# A nanobody against 7,8-dihydroneopterin aldolase

The starting design is a 118-residue nanobody against 7,8-dihydroneopterin aldolase, a folate biosynthesis enzyme from a Flavobacteriales bacterium. All structures here are modeled, so every effect on binding is a prediction, not a measurement.

Target: MGKINLRNLRFYSFHGCFDEETKIGSKYLVDVCVEGDFKVAEKKDKLDQTVDYVELSDIVALEMNIPSKLIEHVANRVLNAVLNRWKKIKVATITIKKLNPPMNEYVESVDYTISLNQSTFK

Starting nanobody: EVQLQESGGGLVQAGGSLRLSCAASGSISDDDIIGWYRQAPGKQREVVAVIFSGGRTMYVDSVKGRFTISRDNAKNTVYLQMNSLKPEDTAVYYCNVLISALWSRGEWGKGTLVTVSS

In silico complex, binder last:
């Protein structure tokens, strides 16, 4: 099986529960990996036989654009949208990383990673 | 820096039509993603219709064939033509521009209420 990775998509988004997060916003980095059988695309050079990474990044952008309390919820929305769009994807994985989160202790980031299988999601 | 103002909402009977307008204070780039979202009471805001960079459009399944998104660059305005309205279309409709930049950021309007009575 092949993998298509989008790495470090950059968003300024307003997720979270604190006023700083919802009113001021934060920088986010998003990674998405989709796994599937892309052998026809590999042999035939046809866009409709693969996952168009421009369209994949558009889906991520639309969901990141909707403010939410939990990055877990955003991650779930993105993966559901991706798996619904391309039935040939077997597994989709997302990491949403919030940079410089508002915490007492300094951390560079907090992230959430989840994978969903086409056969068992929703 | 872009400010958005929606108009055209109101009360309409099922089967009726409304046209929503979204005026922008700044120019909307061809690289930006422009669209309409809606939020019903107690529900998560959802995408309704968007125009992507390059002009490709997307509609949520429940509005396909009934709603049409368009833009007029000369007027710096985005429209949503809503036909064959149903009570489940009742929501606050928000205009949004997702600005293409090093860190992509969305700008939201204040929303316009659409109520569809049975």
């Amino acid at each position: 099986m092949g993998k298509i990775n989008l790495r470090n998509l950059r968003f300024y988004s307003f997720h979270g529960c604190f006023d700083e997060e919802t009113k001021i916003g934060s920088k986010y980095l998003v990674d998405v990996c989709v796994e599937g059988d892309f052998k026809v695309a590999e042999k035939k050079d046809k866009l409709d036989q693969t996952v168009d990474y421009v369209e994949l990044s558009d889906i991520v952008a639309l969901e990141m654009n909707i403010p939410s309390k939990l990055i877990e919820h955003v991650a779930n929305r993105v993966l559901n949208a991706v798996l619904n769009r391309w039935k040939k994807i077997k597994v989709a994985t997302i990491t949403i990383k919030k940079l410089n989160p508002p915490m007492n202790e300094y951390v560079e980031s907090v992230d959430y990673t989840i994978s969903l299988n086409q056969s068992t999601f929703k | 820096e872009v400010q958005l103002q929606e108009s055209g909402g109101g009360l309409v009977q099922a089967g009726g039509s409304l046209r929503l307008s979204c005026a922008a204070s700044g120019s909307i780039s061809d690289d930006d993603i422009i669209g309409w979202y809606r939020q019903a009471p107690g529900k998560q805001r959802e995408v309704v219709a968007v125009i992507f960079s390059g002009g490709r459009t997307m509609y949520v399944d429940s509005v396909k064939g009934r709603f049409t998104i368009s833009r007029d660059n000369a007027k710096n305005t985005v429209y949503l033509q809503m036909n064959s309205l149903k009570p489940e279309d009742t929501a606050v409709y928000y205009c949004n521009v997702l600005i293409s930049a090093l860190w992509s950021r969305g700008e939201w309007g204040k929303g316009t209420l659409v109520t569809v009575s049975s």

Numbering is sequential along each chain, and residues belong to the nanobody unless marked as the target's. CDR2 lies against a target helix carrying Glu55, Asp58 and Leu62. Framework residues Tyr37 and Gln44 meet the end of that helix and the following loop, target Asn65 to Ser68. CDR3 reaches a neighboring strand, where Trp103 packs against target Arg10, Phe11, Lys27, Leu29 and Leu99, and the Ser104 backbone hydrogen-bonds to that of target Arg10 and Tyr12. This design is the first baseline.

## The helix face and the strand edge

The first mutant combines I33V, F52D and R105Y. Ile33 grazes target Asp58 and Leu62, Phe52 packs against both, and Arg105 rests on target Tyr12 and Phe14. The predicted interaction is greatly weakened. No reliable pose emerges, though a carboxylate at 52 would plausibly be repelled by target Asp58.

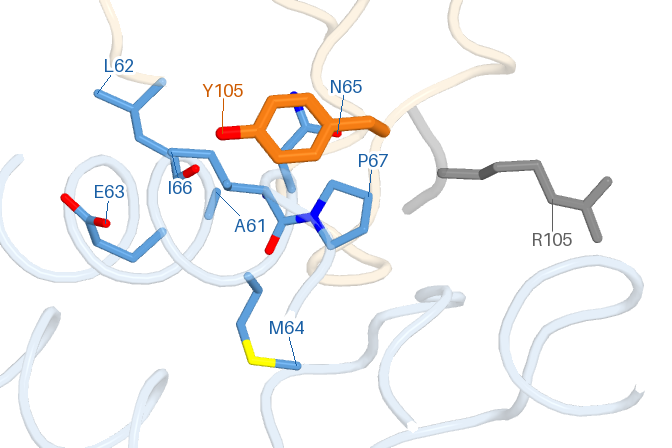
R105Y, with the mutant laid onto the earlier pose near target Ala61 to Pro67; old side chains are gray, new ones orange and target residues blue. Only one of the repeated predictions is pictured each time, with dashes for its possible hydrogen bonds; some don't hold up in repeat predictions, and the text doesn't count them.

Next come F52I, R56H, S104G and R105G, which also replace Arg56, the salt-bridge partner of target Asp58, and the strand-pairing Ser104. This mutant is expected to lose much affinity. Ile52 touches target Glu55 and Asp58, but His56 has no lasting contact and Gly104 no longer pairs with the strand. The lost bridge and a more flexible CDR3 may both contribute.

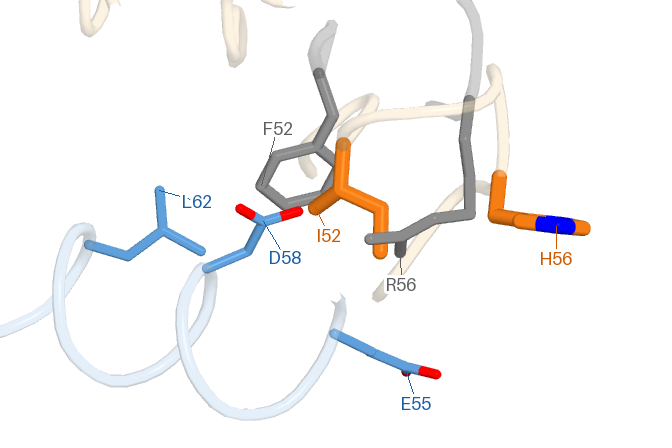
F52I and R56H beside target Glu55, Asp58 and Leu62.

F52R, L98T and L102R alter Phe52 along with Leu98, which touches target Ala61, and Leu102, which touches target Arg10. They leave a weaker predicted binder. Arg52 bridges to target Asp58, Thr98 hydrogen-bonds to target Asn65, and Arg102 makes a backbone bond to target Arg10. However, Ser104 loses its strand pairing, which the new bonds apparently cannot offset.

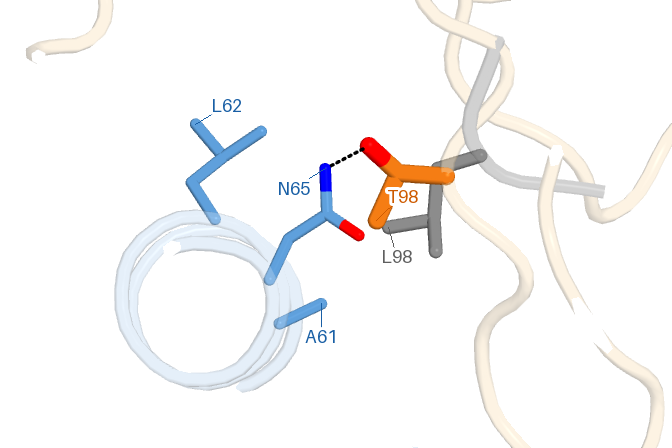
L98T beside target Ala61, Leu62 and Asn65.

I33L, L98I, L102E and S104I revisit the light helix contacts of Ile33 and Leu98 and the strand contacts of Leu102 and Ser104. The modeled interaction is strengthened, and all four replacements enter the baseline. Leu33 packs against target Asp58, Ile98 spreads across target Ala61, Leu62 and Asn65, Glu102 forms a salt bridge with target Arg10, and Ile104 keeps the pairing. Arg56 switches its bridge to target Glu55. Fuller packing and complementary charge probably help, though no replacement is tested alone.

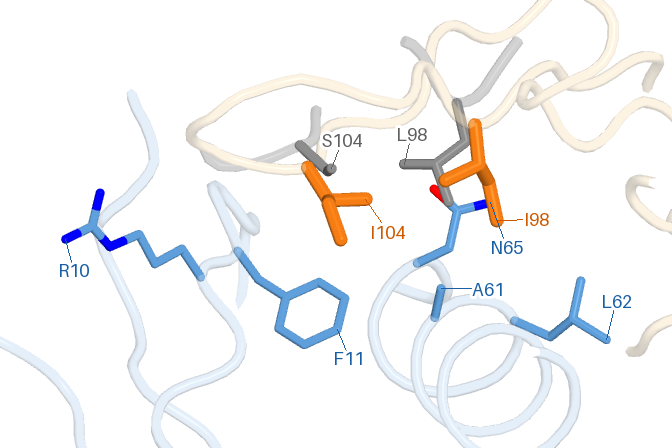
S104I and L98I with target Arg10, Phe11, Ala61, Leu62 and Asn65.

F52L, I98N and R105K change two helix-packing residues, Phe52 and Ile98, plus Arg105 on target Tyr12. Predicted affinity falls sharply. Leu52 touches target Asp58 and Lys105 reaches target Tyr12 and Phe14, but Asn98 only skims the surface, and Ile104 loses its backbone bond to target Arg10. A polar side chain at 98 probably suits this largely nonpolar patch poorly.

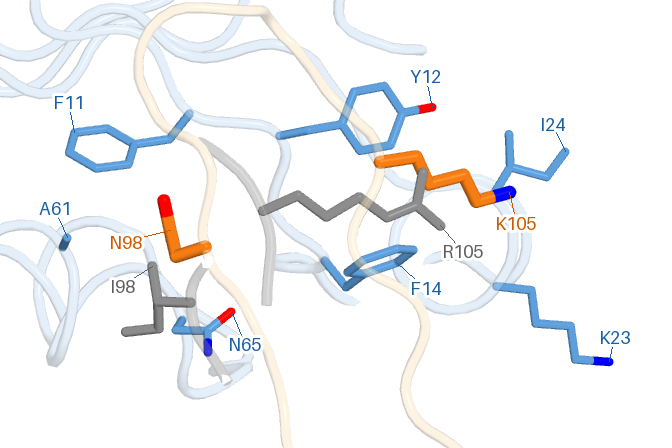
I98N and R105K near target Phe11, Tyr12, Phe14, Ala61 and Asn65.

## Around the target's Glu55 and Asp58

Another mutant joins F52L, S100K and R105Y. Phe52 lies on target Asp58 and Leu62, Ser100 has no stable contact, and Arg105 touches target Tyr12. The result is a stronger predicted binder, and all three are carried forward. Lys100 bridges to target Asp58, Leu52 packs against target Glu55, and the Ser53 backbone gains a bond to target Asp58. Tyr105 merely brushes target Tyr12. Giving the acidic helix another positive partner is the likeliest benefit. F52L and R105Y each appeared in a much weaker mutant, so a combined result says little about any one member.

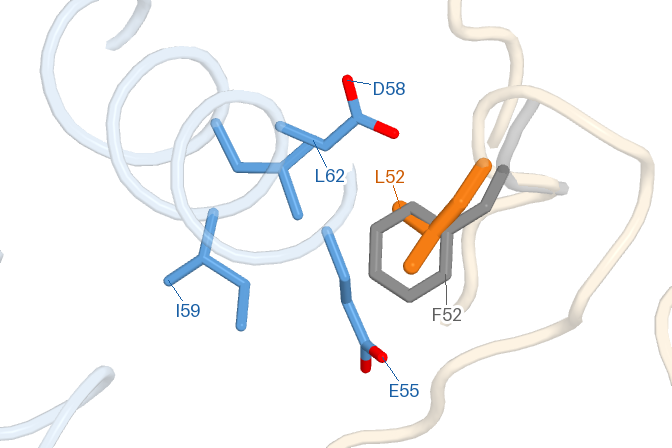
F52L beside target Glu55, Asp58, Ile59 and Leu62.

L52S, R56N and Y105I replace Leu52 and Arg56, both on target Glu55, and the lightly engaged Tyr105. The computed interaction is much weakened. None of the new residues holds a contact, and the pose shifts. Short polar side chains at 52 and 56 probably cannot reach the helix.

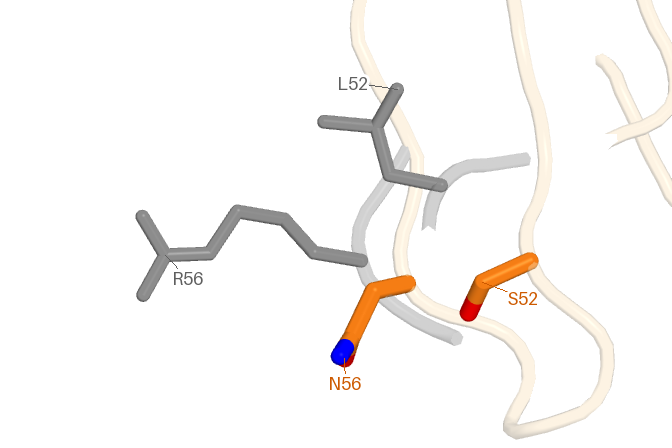
R56N and L52S, with the old binder laid onto the new pose and no target residue close enough to draw.

## Strand pairing and the adjoining helix

L33H, R56S, M58T and I104P act on Leu33 and Met58, which cover target Leu62, on the Arg56 salt bridge, and on strand-paired Ile104. The mutant is predicted to lose affinity. His33 and Thr58 make only glancing contacts, Ser56 disengages, and Ser53 and Lys100 release target Asp58. Pro104 keeps the backbone bond to target Tyr12 but not to Arg10, as expected of a residue with no amide hydrogen to donate.

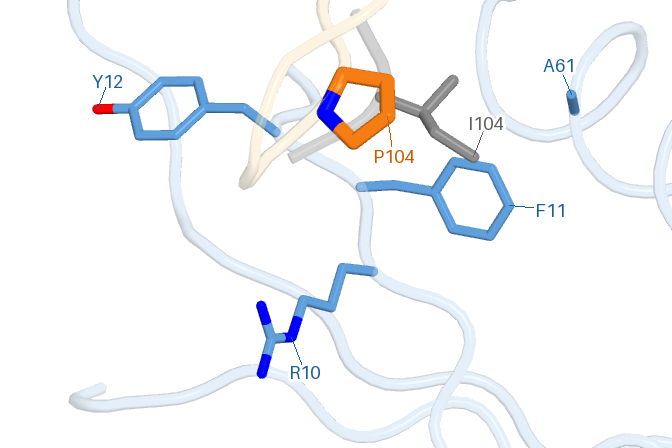
I104P beside target Arg10, Phe11, Tyr12 and Ala61.

L33R, V50I and I104W enlarge Leu33 and Val50, both on target Leu62, and Ile104, which rests on target Phe11. They leave a far weaker binder in the model. The pose moves: Arg33 lands on target Phe11 and Asn65, Ile50 on target Asn65, and Trp104 on target Tyr12 and Lys27, without strand pairing. The added bulk may not fit the original arrangement.

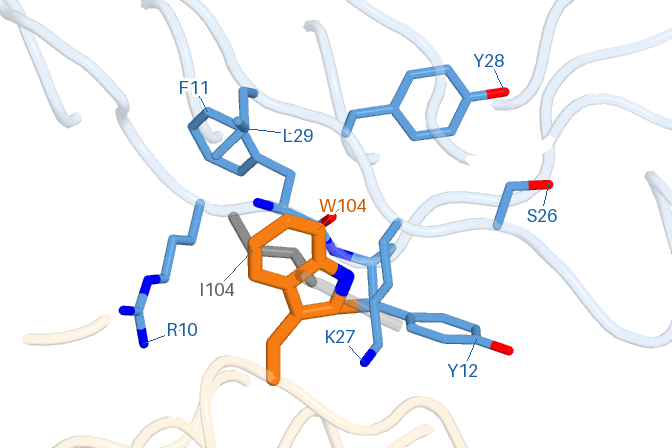
I104W near target Arg10 to Tyr12 and Ser26 to Leu29, with the old binder laid onto the new pose.

L33P, N96G, I98D and I104Y replace helix-packing Leu33 and Ile98, strand-paired Ile104, and Asn96, which hydrogen-bonds to target Asn65. The predicted interaction is severely weakened. Pro33 and Gly96 lose contact, and Asp98 only grazes the surface, as Asn98 did. Tyr104 touches target Phe11 but loses the pairing. Helix and strand both appear to loosen their hold.

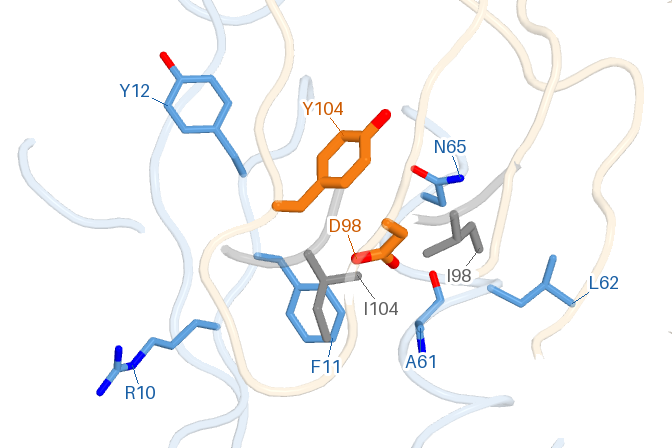
I104Y and I98D with target Arg10 to Tyr12, Ala61, Leu62 and Asn65.

I34L, E102D, I104V and Y105R involve Ile34, which has no regular target contact, Glu102 on target Arg10, strand-paired Ile104, and Tyr105 near target Tyr12. This mutant is expected to keep about the baseline's affinity and is not adopted. Leu34 stays uninvolved, Asp102 retains the bridge, Val104 retains the pairing, and Arg105 packs against target Tyr12. Preserving charge at 102 and compact branching at 104 seems sufficient.

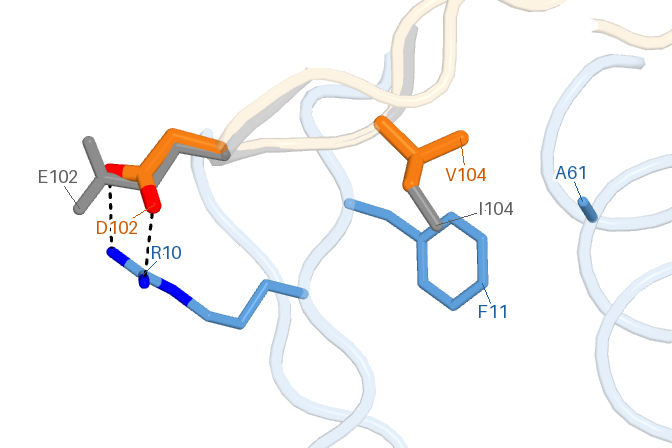
I104V and E102D beside target Arg10, Phe11 and Ala61.

## The target's Asn65 and the CDR2 edge

L52Y, N96Y and G106Y put tyrosines in place of Leu52 on target Glu55, Asn96 bonded to target Asn65, and Gly106, which brushes that same asparagine. The result is a much weaker predicted binder. The rings pack against target Asp58, Leu62 and Asn65, respectively, but position 96 and Tyr37 both lose their hydrogen bonds to target Asn65. Crowding probably disrupts this polar network.

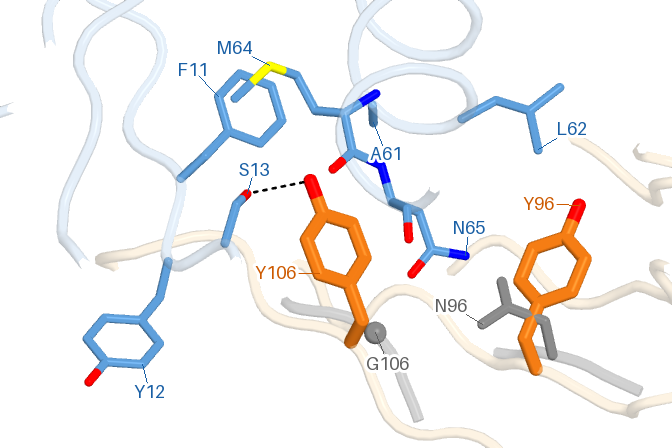
G106Y and N96Y near target Phe11, Tyr12, Ala61, Leu62 and Asn65.

L52Y returns with S53I, W103P and Y105E. Ser53 bonds to target Asp58 through backbone and side chain, Trp103 spans target Arg10, Phe11, Lys27 and Leu29, and Tyr105 skims target Tyr12. The modeled interaction is greatly weakened. Tyr52 touches target Asp58, Ile53 disengages, Pro103 touches only target Tyr12, and Glu105 grazes target Phe14. Losing the broad indole surface is probably costly, although helix contacts also disappear.

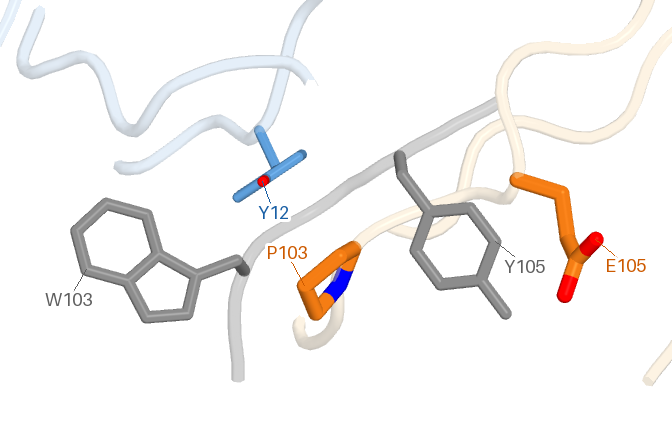
W103P and Y105E near target Tyr12, with the old binder laid onto the new pose.

L52I, S53N and N96Y again change the partners of target Glu55, Asp58 and Asn65. This mutant is predicted to lose affinity. Ile52 and Tyr96 make only faint contact, while Asn53 touches target Val54 and keeps just its backbone bond to target Asp58. The missing side-chain hydrogen bonds at 53 and 96 are a plausible cause.

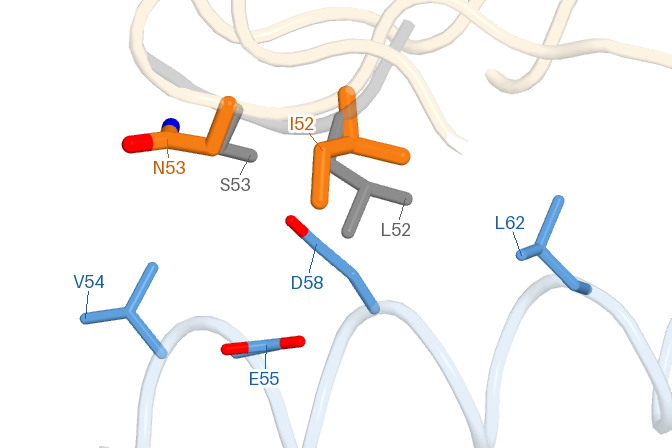
S53N and L52I beside target Val54, Glu55, Asp58 and Leu62.

L33I, G54Y, T57I and M58R change Leu33 and Met58, both on target Leu62, and Gly54 and Thr57, neither in regular contact. They leave a roughly equal predicted binder, and the baseline stands. Ile33 keeps contact with target Asp58, Tyr54 reaches target Val54, and Ile57 stays free. Arg58 packs against target Ile59 but approaches target Arg85, so repulsion may cancel the added packing. Leu52 now touches target Leu62.

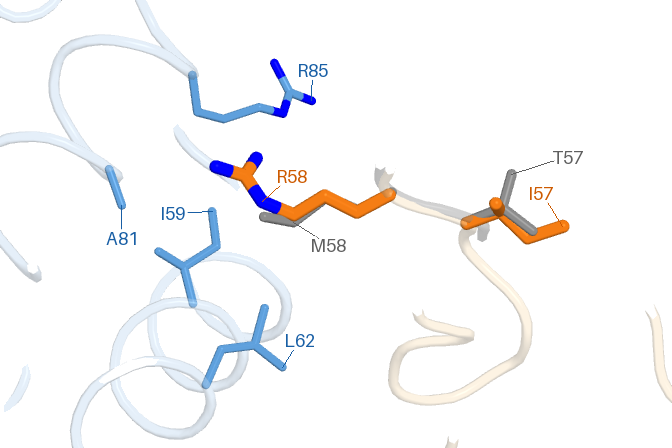
M58R and T57I near target Ile59, Leu62, Ala81 and Arg85.

L33I, Y105R and G106S alter Leu33 on the helix and the light contacts of Tyr105 and Gly106 with target Tyr12 and Asn65. The predicted interaction is about preserved, and the baseline is retained. Ser106 gains a hydrogen bond to target Asn65, while Ile33 packs only against target Asp58, Arg105 remains peripheral, and Arg56 loses its packing on target Glu55. These small changes may balance out.

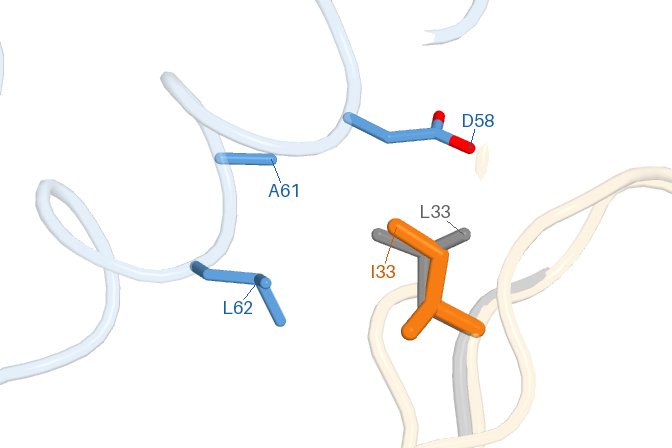
L33I beside target Asp58, Ala61 and Leu62.

## What this target wants

The best design carries I33L, F52L, L98I, S100K, L102E, S104I and R105Y. It is predicted to bind far better than the start, with a confidently modeled interface.

Final nanobody: EVQLQESGGGLVQAGGSLRLSCAASGSISDDDLIGWYRQAPGKQREVVAVILSGGRTMYVDSVKGRFTISRDNAKNTVYLQMNSLKPEDTAVYYCNVIIKAEWIYGEWGKGTLVTVSS

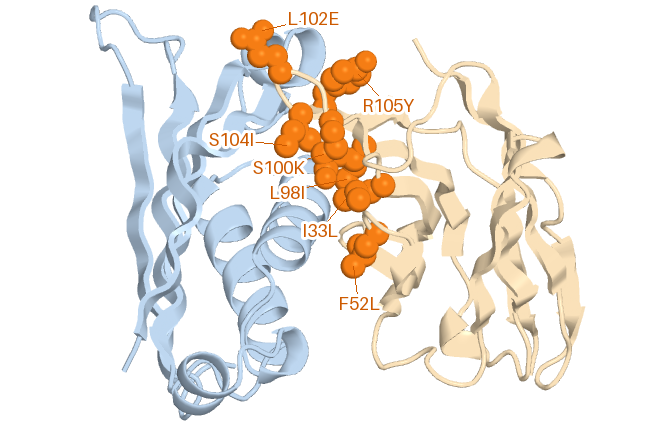
The final complex, with the target pale blue, the binder pale orange and side chains that differ from the start as orange spheres.

The predictions favor a binder that holds helix and strand together. On the helix, they favor aliphatic side chains at 33, 50, 52 and 98, positive Arg56 and Lys100 against target Glu55 and Asp58, and Ser53 bonded to target Asp58. Tyr37 and Asn96 supply hydrogen bonds to target Asn65, while Gln44 holds the following loop. On the strand, they favor an acid at 102 facing target Arg10, tryptophan at 103, and isoleucine or valine at 104 with its backbone paired. Position 105 accepts arginine or tyrosine.

Since replacements always come in groups, the cautions are inferences. The predictions argue against polar residues at 98, loss of Arg56 or Asn96, aromatic crowding around target Asn65, proline at 103, and glycine, proline or large rings at 104.